How does a protein grip a surface where oily and charged side chains sit shoulder to shoulder? That is the problem posed by our target, a DUF2087 domain-containing protein from Rhodoplanes roseus. A binder that covers such a surface pushes water away, which suits the hydrocarbon but can leave the charges needing new partners. Nothing here has been measured: every structure and every effect on binding is a computed prediction.

The target sequence: MKVERLARYFDAGGRLVRWPGKHSDRLSCLWVLWSRLPARAVMSEPAVNEALKAAHLFGDHVLLRRELVDLGLLARTPDGREYRRVEQPPPAEARALIRHLAVRAG

Our starting binder, a nanobody: EVQLVESGGGLVQTGGSLRLSCTASGSISSFYLIGWYRQVPGTQYELVAGIFSDGSTGYEDSVKGRFTISRDNAKNTLYLQMNSLKPEDTGMYYCAGRYRSGTEQSWGQGTQVTVSS

The two are predicted to dock like this:
Amino acid sequence: MKVERLARYFDAGGRLVRWPGKHSDRLSCLWVLWSRLPARAVMSEPAVNEALKAAHLFGDHVLLRRELVDLGLLARTPDGREYRRVEQPPPAEARALIRHLAVRAG
Amino acid sequence: EVQLVESGGGLVQTGGSLRLSCTASGSISSFYLIGWYRQVPGTQYELVAGIFSDGSTGYEDSVKGRFTISRDNAKNTLYLQMNSLKPEDTGMYYCAGRYRSGTEQSWGQGTQVTVSS
Repeated sequence: MKVERLARYFDAGGRLVRWPGKHSDRLSCLWVLWSRLPARAVMSEPAVNEALKAAHLFGDHVLLRRELVDLGLLARTPDGREYRRVEQPPPAEARALIRHLAVRAG
Repeated sequence: EVQLVESGGGLVQTGGSLRLSCTASGSISSFYLIGWYRQVPGTQYELVAGIFSDGSTGYEDSVKGRFTISRDNAKNTLYLQMNSLKPEDTGMYYCAGRYRSGTEQSWGQGTQVTVSS
């Protein structure tokens, strides 16, 4: 199953272990990271950074934050002082992956 | 395969400055993200500062305002100006580049930075 293949990018604790090479895989994994951000909350950049650092293992929170903003999953003010999660339903594949990882952890 | 070689590390007192250089054997403009990573022994690598292909920069929160990343594409060289150094900045500093596609990063061998109190 495609979800099981994508789940291999995450360790047993649900942390992203490596940056996928394929764009469609990156998108699904970024939706998992999106699901870990607090809904409907204004965050400082350091708060986003801490959430991303807790969610992956390869030390690239600046990369992950940039990708989330570029793909429209995370919104920021022009001055970078305020971030918020863009509230929209994840695509079906990403929802399945989020659920799969929650069950696997649990 | 692009090779990256760091230089400029050393021993410096708290409050001091160092400038790191990273020279590439090929074009650094081909990296989607090139930057400086550091490791304190027994810990994970963390990005200190990076430059994306569009020229935008990002910094680890603890170094903002003290460190400045820059590049000279004509010389295939990446720089890190480190000011107001603190003992917690001590570590091995690596230059590394990530392409837009694929999983691999190109890494240098590192340069040691030691900040004495």

Residues are numbered sequentially along each chain, without an antibody numbering scheme. On the target, Val62 and Leu63 form a hydrophobic patch on a helix, with Asp60 in the loop just before it and Arg66 and Glu67 a turn further on. Trp19, Pro20 and Arg26 meet the nanobody's third binding loop, CDR3. Each candidate is built on the running best and compared with it.

We begin with leucine in place of Ser56, in CDR2, and serine in place of Thr103, in CDR3. Ser56 hydrogen-bonds to the target's Arg66, and Thr103 rests against its Pro20. Carrying both, the binder is predicted to outperform the starting design. Yet Leu56 only grazes Arg66, and Ser103 only brushes the target's loop from Trp19 to Gly21. The contacts don't explain the gain, and neither substitution can be credited alone. Both go forward as the running best.

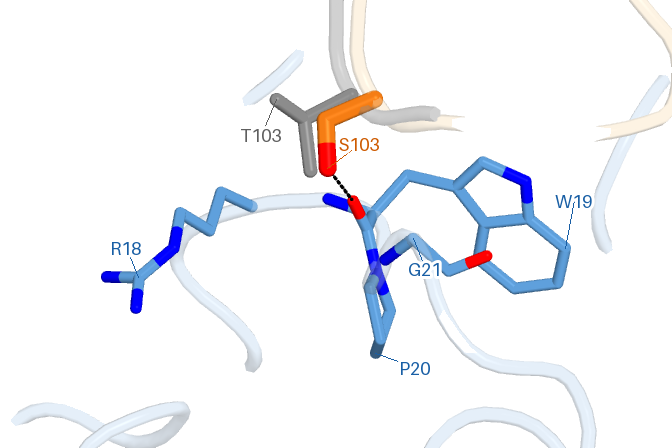
Serine in place of Thr103 near the target's Trp19, Pro20 and Gly21, with the old side chain gray, the new one orange and target residues blue. Throughout, dashed lines are the polar contacts of just the one model drawn; the description keeps to bonds found in a majority of the models.

Next comes arginine in place of Ser101, a CDR3 residue in slight contact with the target's Arg26. This binder is a comparable predicted hit to the running best. The arginine makes just as little contact, so its charge apparently finds no use. We keep serine.

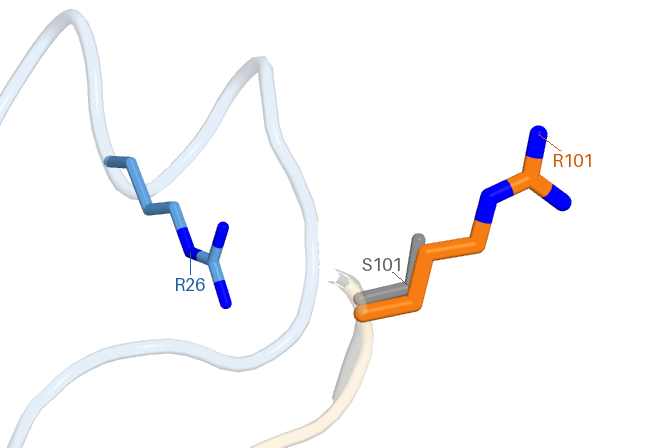
Arginine in place of Ser101, with the target's Arg26.

Now take leucine in place of Asp54, the CDR2 residue that forms a salt bridge with the target's Arg66. In this variant, predicted recognition of the target is far poorer, and no reliable binding pose emerges. Leucine is similar in size to aspartate but has no charge, so the likely cause is that Arg66 loses its partner. Asp54 stays.

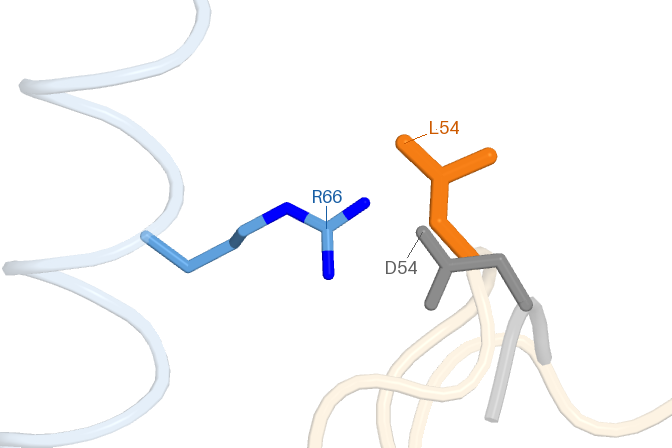
Leucine in place of Asp54, laid onto the earlier design's pose beside the target's Arg66.

Our next candidate has histidine in place of Phe52 and glutamate in place of Arg100. Phe52, in CDR2, lies against the target's Val62, Leu63 and Arg66, while Arg100, in CDR3, uses its backbone to hydrogen-bond to Arg26. For predicted binding, the pair is very harmful, and we discard it. The model cannot place this binder with confidence. A more polar ring may suit the hydrophobic patch poorly, but the charge reversal could also be responsible.

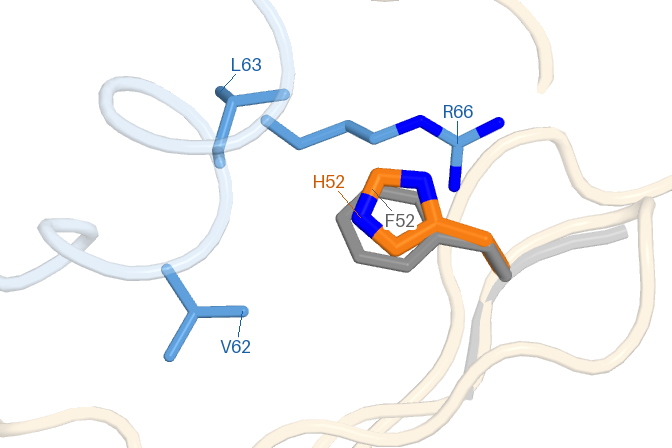
Histidine in place of Phe52, overlaid on the earlier pose with the target's Val62, Leu63 and Arg66.

Consider arginine in place of Gln105, a CDR3 residue that only just reaches the target's Asp60. The model expects binding to rise. Arg105 forms a salt bridge with Asp60 and a hydrogen bond to the backbone of the target's Phe58. Its long, positive side chain seems well suited to a loop offering both a carboxylate and backbone oxygen. Since this substitution comes alone, it earns the credit, and it joins the running best.

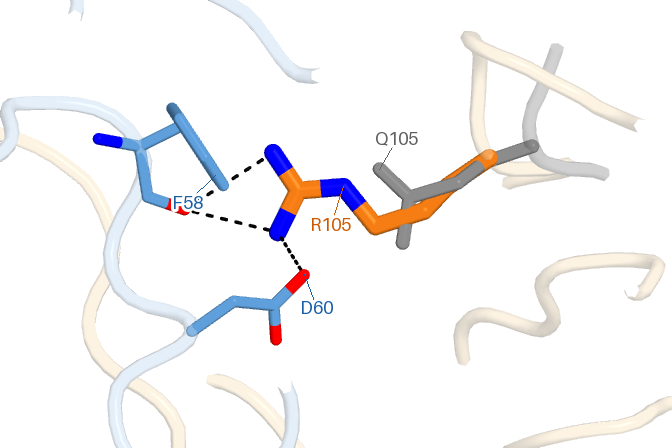
Arginine in place of Gln105, with the target's Phe58 and Asp60.

Then we have isoleucine in place of Phe52 and leucine in place of Ser103. In the running best, Phe52 presses on the target's Val62 and Arg66, and Ser103 skims Trp19, Pro20, Gly21 and Arg26. With these in place, predicted binding is much weaker, with no trustworthy pose. Isoleucine is hydrophobic but may be unable to replace a flat ring, or leucine may crowd the target's loop. Neither is kept.

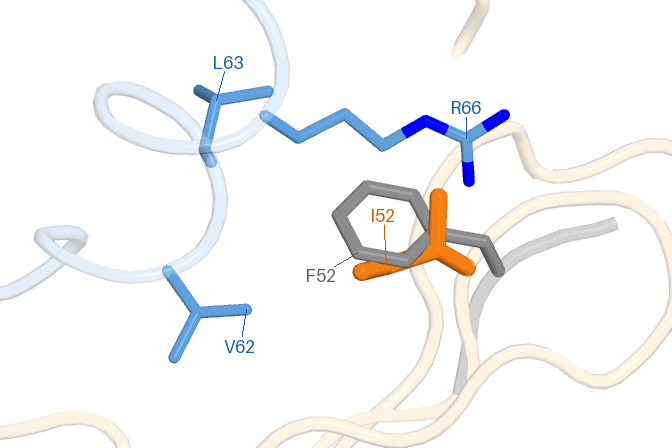
Isoleucine in place of Phe52, set on the earlier pose against the target's Val62, Leu63 and Arg66.

Another candidate combines glutamine in place of Phe52 with tryptophan in place of Ser101. The phenylalanine covers the target's Val62 and Arg66; the serine hardly meets Gly21 and Arg26. This binder is predicted to underperform the running best badly, and is dropped. Its position on the target is uncertain. Losing hydrophobic cover is a plausible cause, as is the bulk of tryptophan.

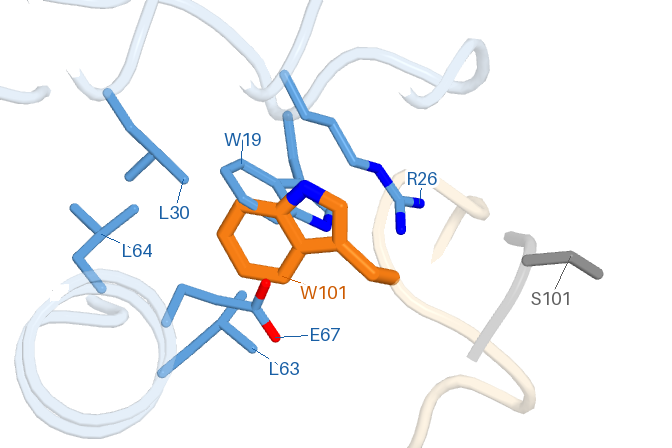
Tryptophan in place of Ser101, laid onto the earlier pose among target residues including Trp19, Arg26, Leu63 and Glu67.

What about aspartate in place of Phe52, with glutamine in place of Asp54? Both original residues touch the target's Arg66, one by packing and one through charge. The result is a far weaker predicted hit, without a dependable pose. Moving the negative charge along CDR2 apparently cannot make up for removing the ring and the original salt bridge. The running best stands.

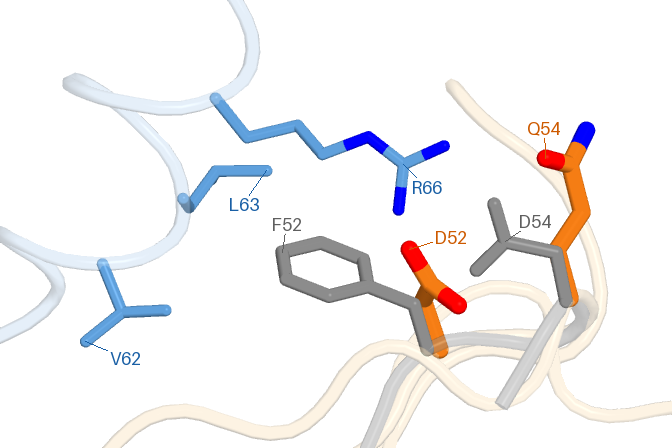
Aspartate in place of Phe52 and glutamine in place of Asp54, overlaid on the earlier pose with the target's Val62, Leu63 and Arg66.

Now we put tyrosine in place of Asp54, Arg66's salt-bridge partner, and phenylalanine in place of Ser103, which lightly touches the target's Trp19 loop. Predicted recognition is much poorer, and no convincing complex forms. Losing the acid may be enough, judging from leucine at that position, though the ring at 103 could add to the trouble. We take neither forward.

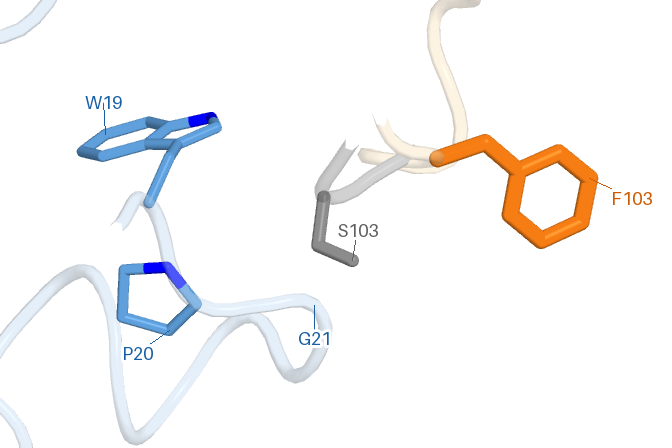
Phenylalanine in place of Ser103, set on the earlier pose beside the target's Trp19, Pro20 and Gly21.

Next is tyrosine in place of Leu56, which sits at the fringe of the target's Arg66. For predicted binding, this substitution is inconsequential. Tyr56 does hydrogen-bond to the target's Arg65 and Arg76, and leans on the latter. Perhaps bonds at this edge gain little over those that water already supplies. Leucine remains.

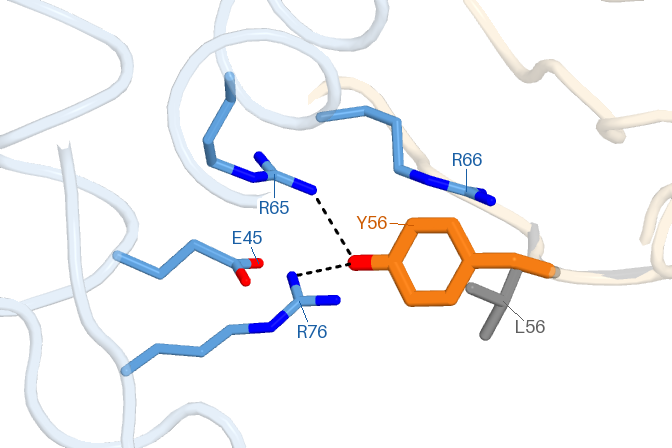
Tyrosine in place of Leu56, with the target's Glu45, Arg65, Arg66 and Arg76.

We turn to asparagine in place of Ser103 and leucine in place of Arg105. The serine brushes the target's Trp19 loop, and the arginine bonds to Asp60 and the Phe58 backbone. The model expects binding to fall. Asn103 touches as lightly as serine did, while Leu105 has no lasting contact. The binder's Gln44 gains a hydrogen bond to the backbone of the target's Leu57, but this probably cannot repay the loss of the arginine. The pair is set aside.

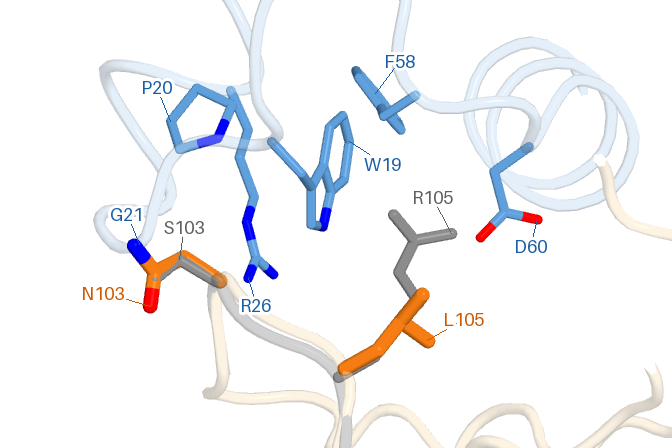
Asparagine in place of Ser103 and leucine in place of Arg105, with target residues including Trp19, Pro20, Phe58 and Asp60.

Now consider lysine in place of Gly58, in CDR2, and phenylalanine in place of Ser101. The glycine just grazes the target's Val62, and the serine Gly21 and Arg26. With both in place, predicted binding is far weaker, and the pose is unresolved. Either larger side chain might run out of room, but we cannot tell which. We keep the small ones.

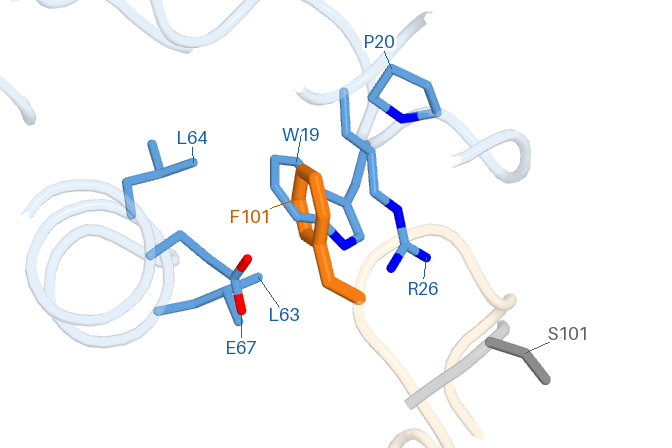
Phenylalanine in place of Ser101, laid onto the earlier pose among target residues including Trp19, Arg26 and Leu63.

Here is isoleucine in place of Phe52 again, this time with proline in place of Ser103. That changes the ring on the target's Val62 and Arg66, and the light contact with its Trp19 loop. This binder is predicted to fall far short of the running best, with no secure pose, and is dropped. The shared isoleucine makes the missing ring a suspect, although proline could also distort CDR3.

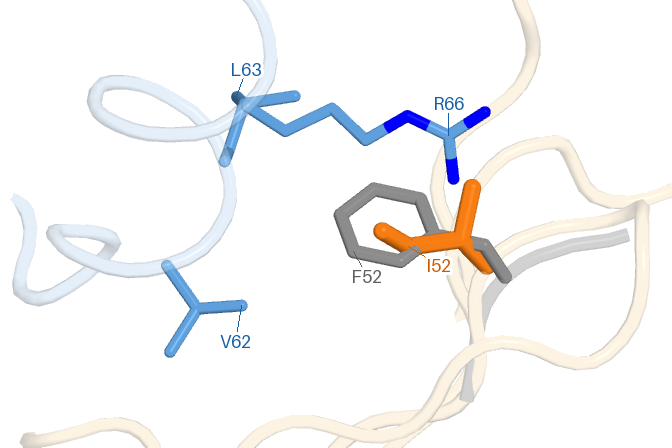
Isoleucine in place of Phe52, overlaid on the earlier pose with the target's Val62, Leu63 and Arg66.

Then comes aspartate in place of Phe52 by itself, again changing the residue that lies on the target's Val62 and Arg66. It is a much weaker predicted hit, and the model finds no pose it trusts. Here the loss belongs to position 52 alone. A nearby arginine seems not to compensate for putting a charge against hydrocarbon, and a need for the phenyl ring would fit every replacement we have seen. Phe52 stays.

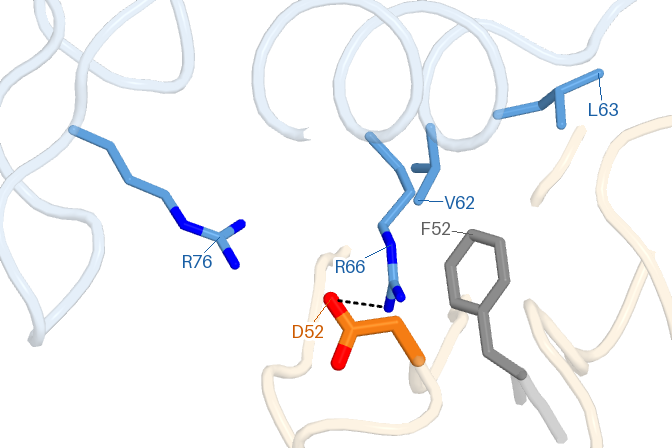
Aspartate in place of Phe52, with the target's Val62, Leu63, Arg66 and Arg76.

Take glutamate in place of Gly102, whose backbone in CDR3 hydrogen-bonds to the target's Arg26. Predicted recognition is about equal to that of the running best. The backbone bond survives, and the acid adds no salt bridge. This contact apparently depends on the main chain, and we retain glycine.

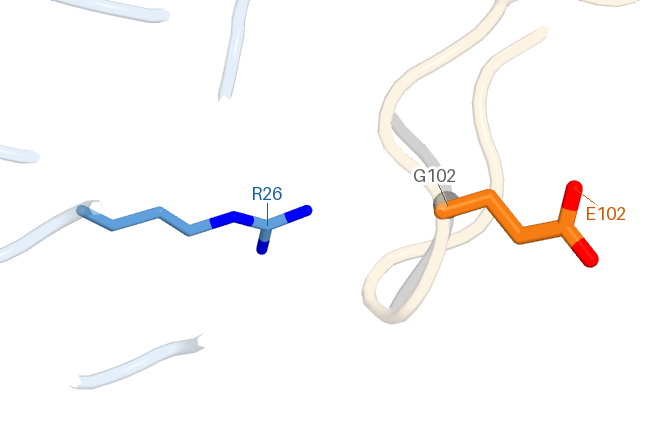
Glutamate in place of Gly102, with the target's Arg26.

Still in CDR3, we put lysine in place of Arg98 and aspartate in place of Arg100. Arg98 lies against the target's Trp19 and Leu63 and forms a salt bridge with Asp60; Arg100 makes its backbone bond to Arg26. For predicted binding, the combination is very harmful. Lys98 loses the salt bridge and most of the packing, and Asp100 has no stable contact. The binder's Tyr32 comes off Leu63 and its Gly102 lets go of Arg26, although its Ser101 gains hydrogen bonds to Trp19 and Glu67. The loop seems to have shifted, and either substitution could be the cause. Both arginines stay.

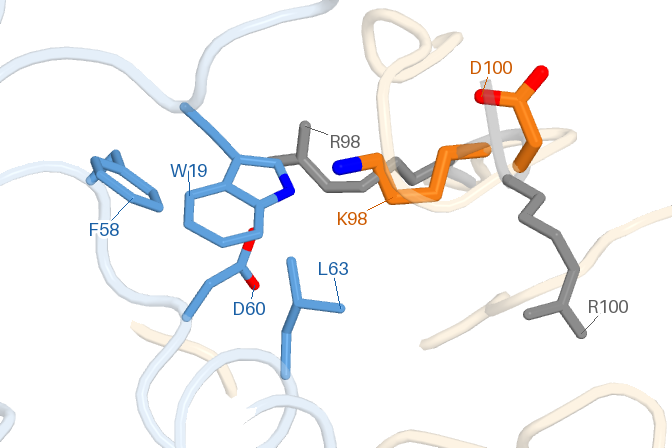
Lysine in place of Arg98 and aspartate in place of Arg100, with the target's Trp19, Phe58, Asp60 and Leu63.

Now comes valine in place of Ser103, at the edge of the target's Trp19 loop. The model expects binding to hold. Valine only brushes Trp19 and Gly21, suggesting that a small side chain here can be polar or nonpolar. Serine is retained.

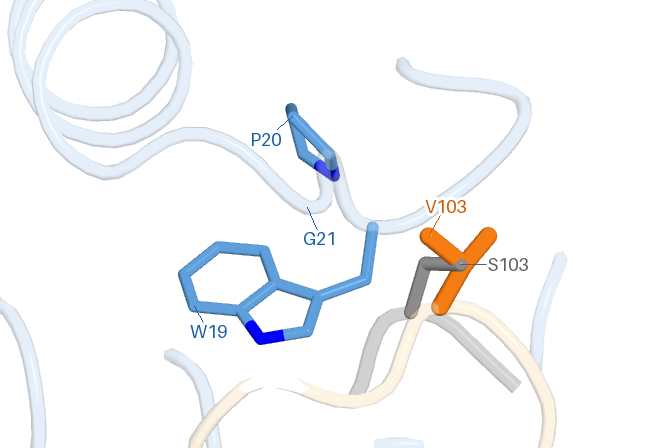
Valine in place of Ser103, with the target's Trp19, Pro20 and Gly21.

Consider tyrosine in place of Leu33, in CDR1, with valine in place of Arg105. Leu33 rests on the target's Leu63, and Arg105 holds Asp60 and the Phe58 backbone. With these in place, predicted binding is weaker. Tyr33 hydrogen-bonds to Asp60 and packs against it, Val62 and Leu63, while the binder's Leu47 and Gly102 gain contacts with Asp60 and Gly21, respectively. But Val105 has no persistent contact, the binder's Arg98 loses its salt bridge, and its Tyr32 leaves Leu63. Stripping Asp60 of its positive partners probably outweighs the gains, though the substitutions are not separated. Neither is kept.

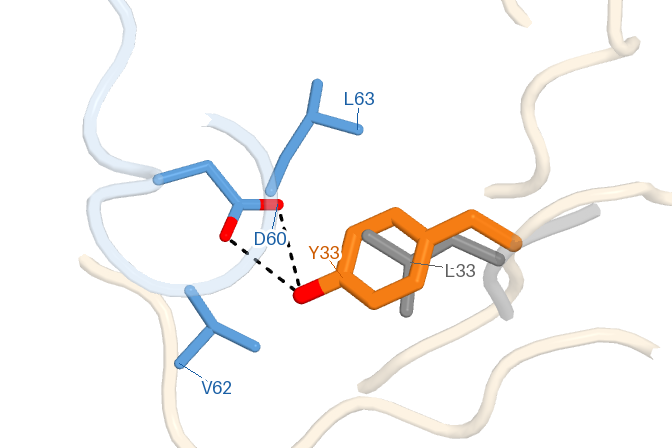
Tyrosine in place of Leu33, with the target's Asp60, Val62 and Leu63.

Our best design overall therefore carries leucine in place of Ser56, serine in place of Thr103 and arginine in place of Gln105. It is predicted to bind far better than the start, with a confidently modelled interface.

Its sequence: EVQLVESGGGLVQTGGSLRLSCTASGSISSFYLIGWYRQVPGTQYELVAGIFSDGLTGYEDSVKGRFTISRDNAKNTLYLQMNSLKPEDTGMYYCAGRYRSGSERSWGQGTQVTVSS

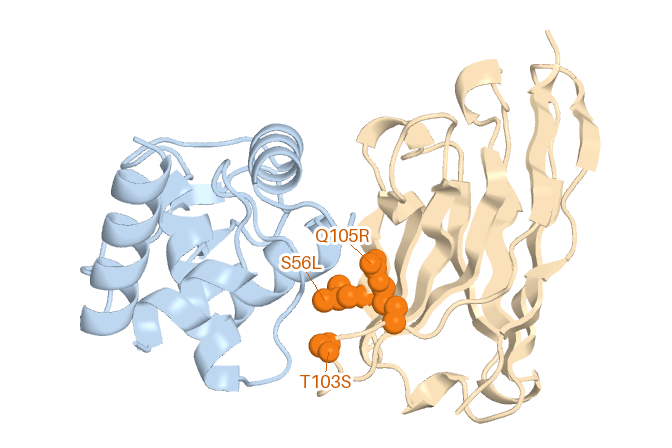
The whole final complex, with the target pale blue, the binder pale orange and side chains that differ from the start as orange spheres.

So what does this target want? The predictions favor a hydrophobic center with matched charges around it. In CDR2, that means phenylalanine at 52 over the target's Val62 and Arg66, and aspartate at 54 to pair with Arg66. In CDR3, they favor arginines at 98 and 105 facing the target's Asp60, with the backbone at 100 and 102 positioned to meet Arg26. The binder's Tyr32 and Leu33 cover Leu63. Its framework contributes too, though these positions were never varied: Tyr37 bonds to Asp60, Leu47 lies on Val62, and Glu60 and Lys64 pair with the target's Lys53 and Glu45.

There is some freedom at the binder's edges, where tyrosine at 56, arginine at 101, glutamate at 102 and valine at 103 each leave predicted binding about the same. The predictions argue against giving up the ring at 52, the acid at 54 or the arginine at 105. They also suggest caution with lysine at 58 or 98, acids at 100, aromatics at 101 and bulky residues or proline at 103, although those appeared only alongside other substitutions. Above all, they favor preserving the central packing and salt bridges over simply adding contacts.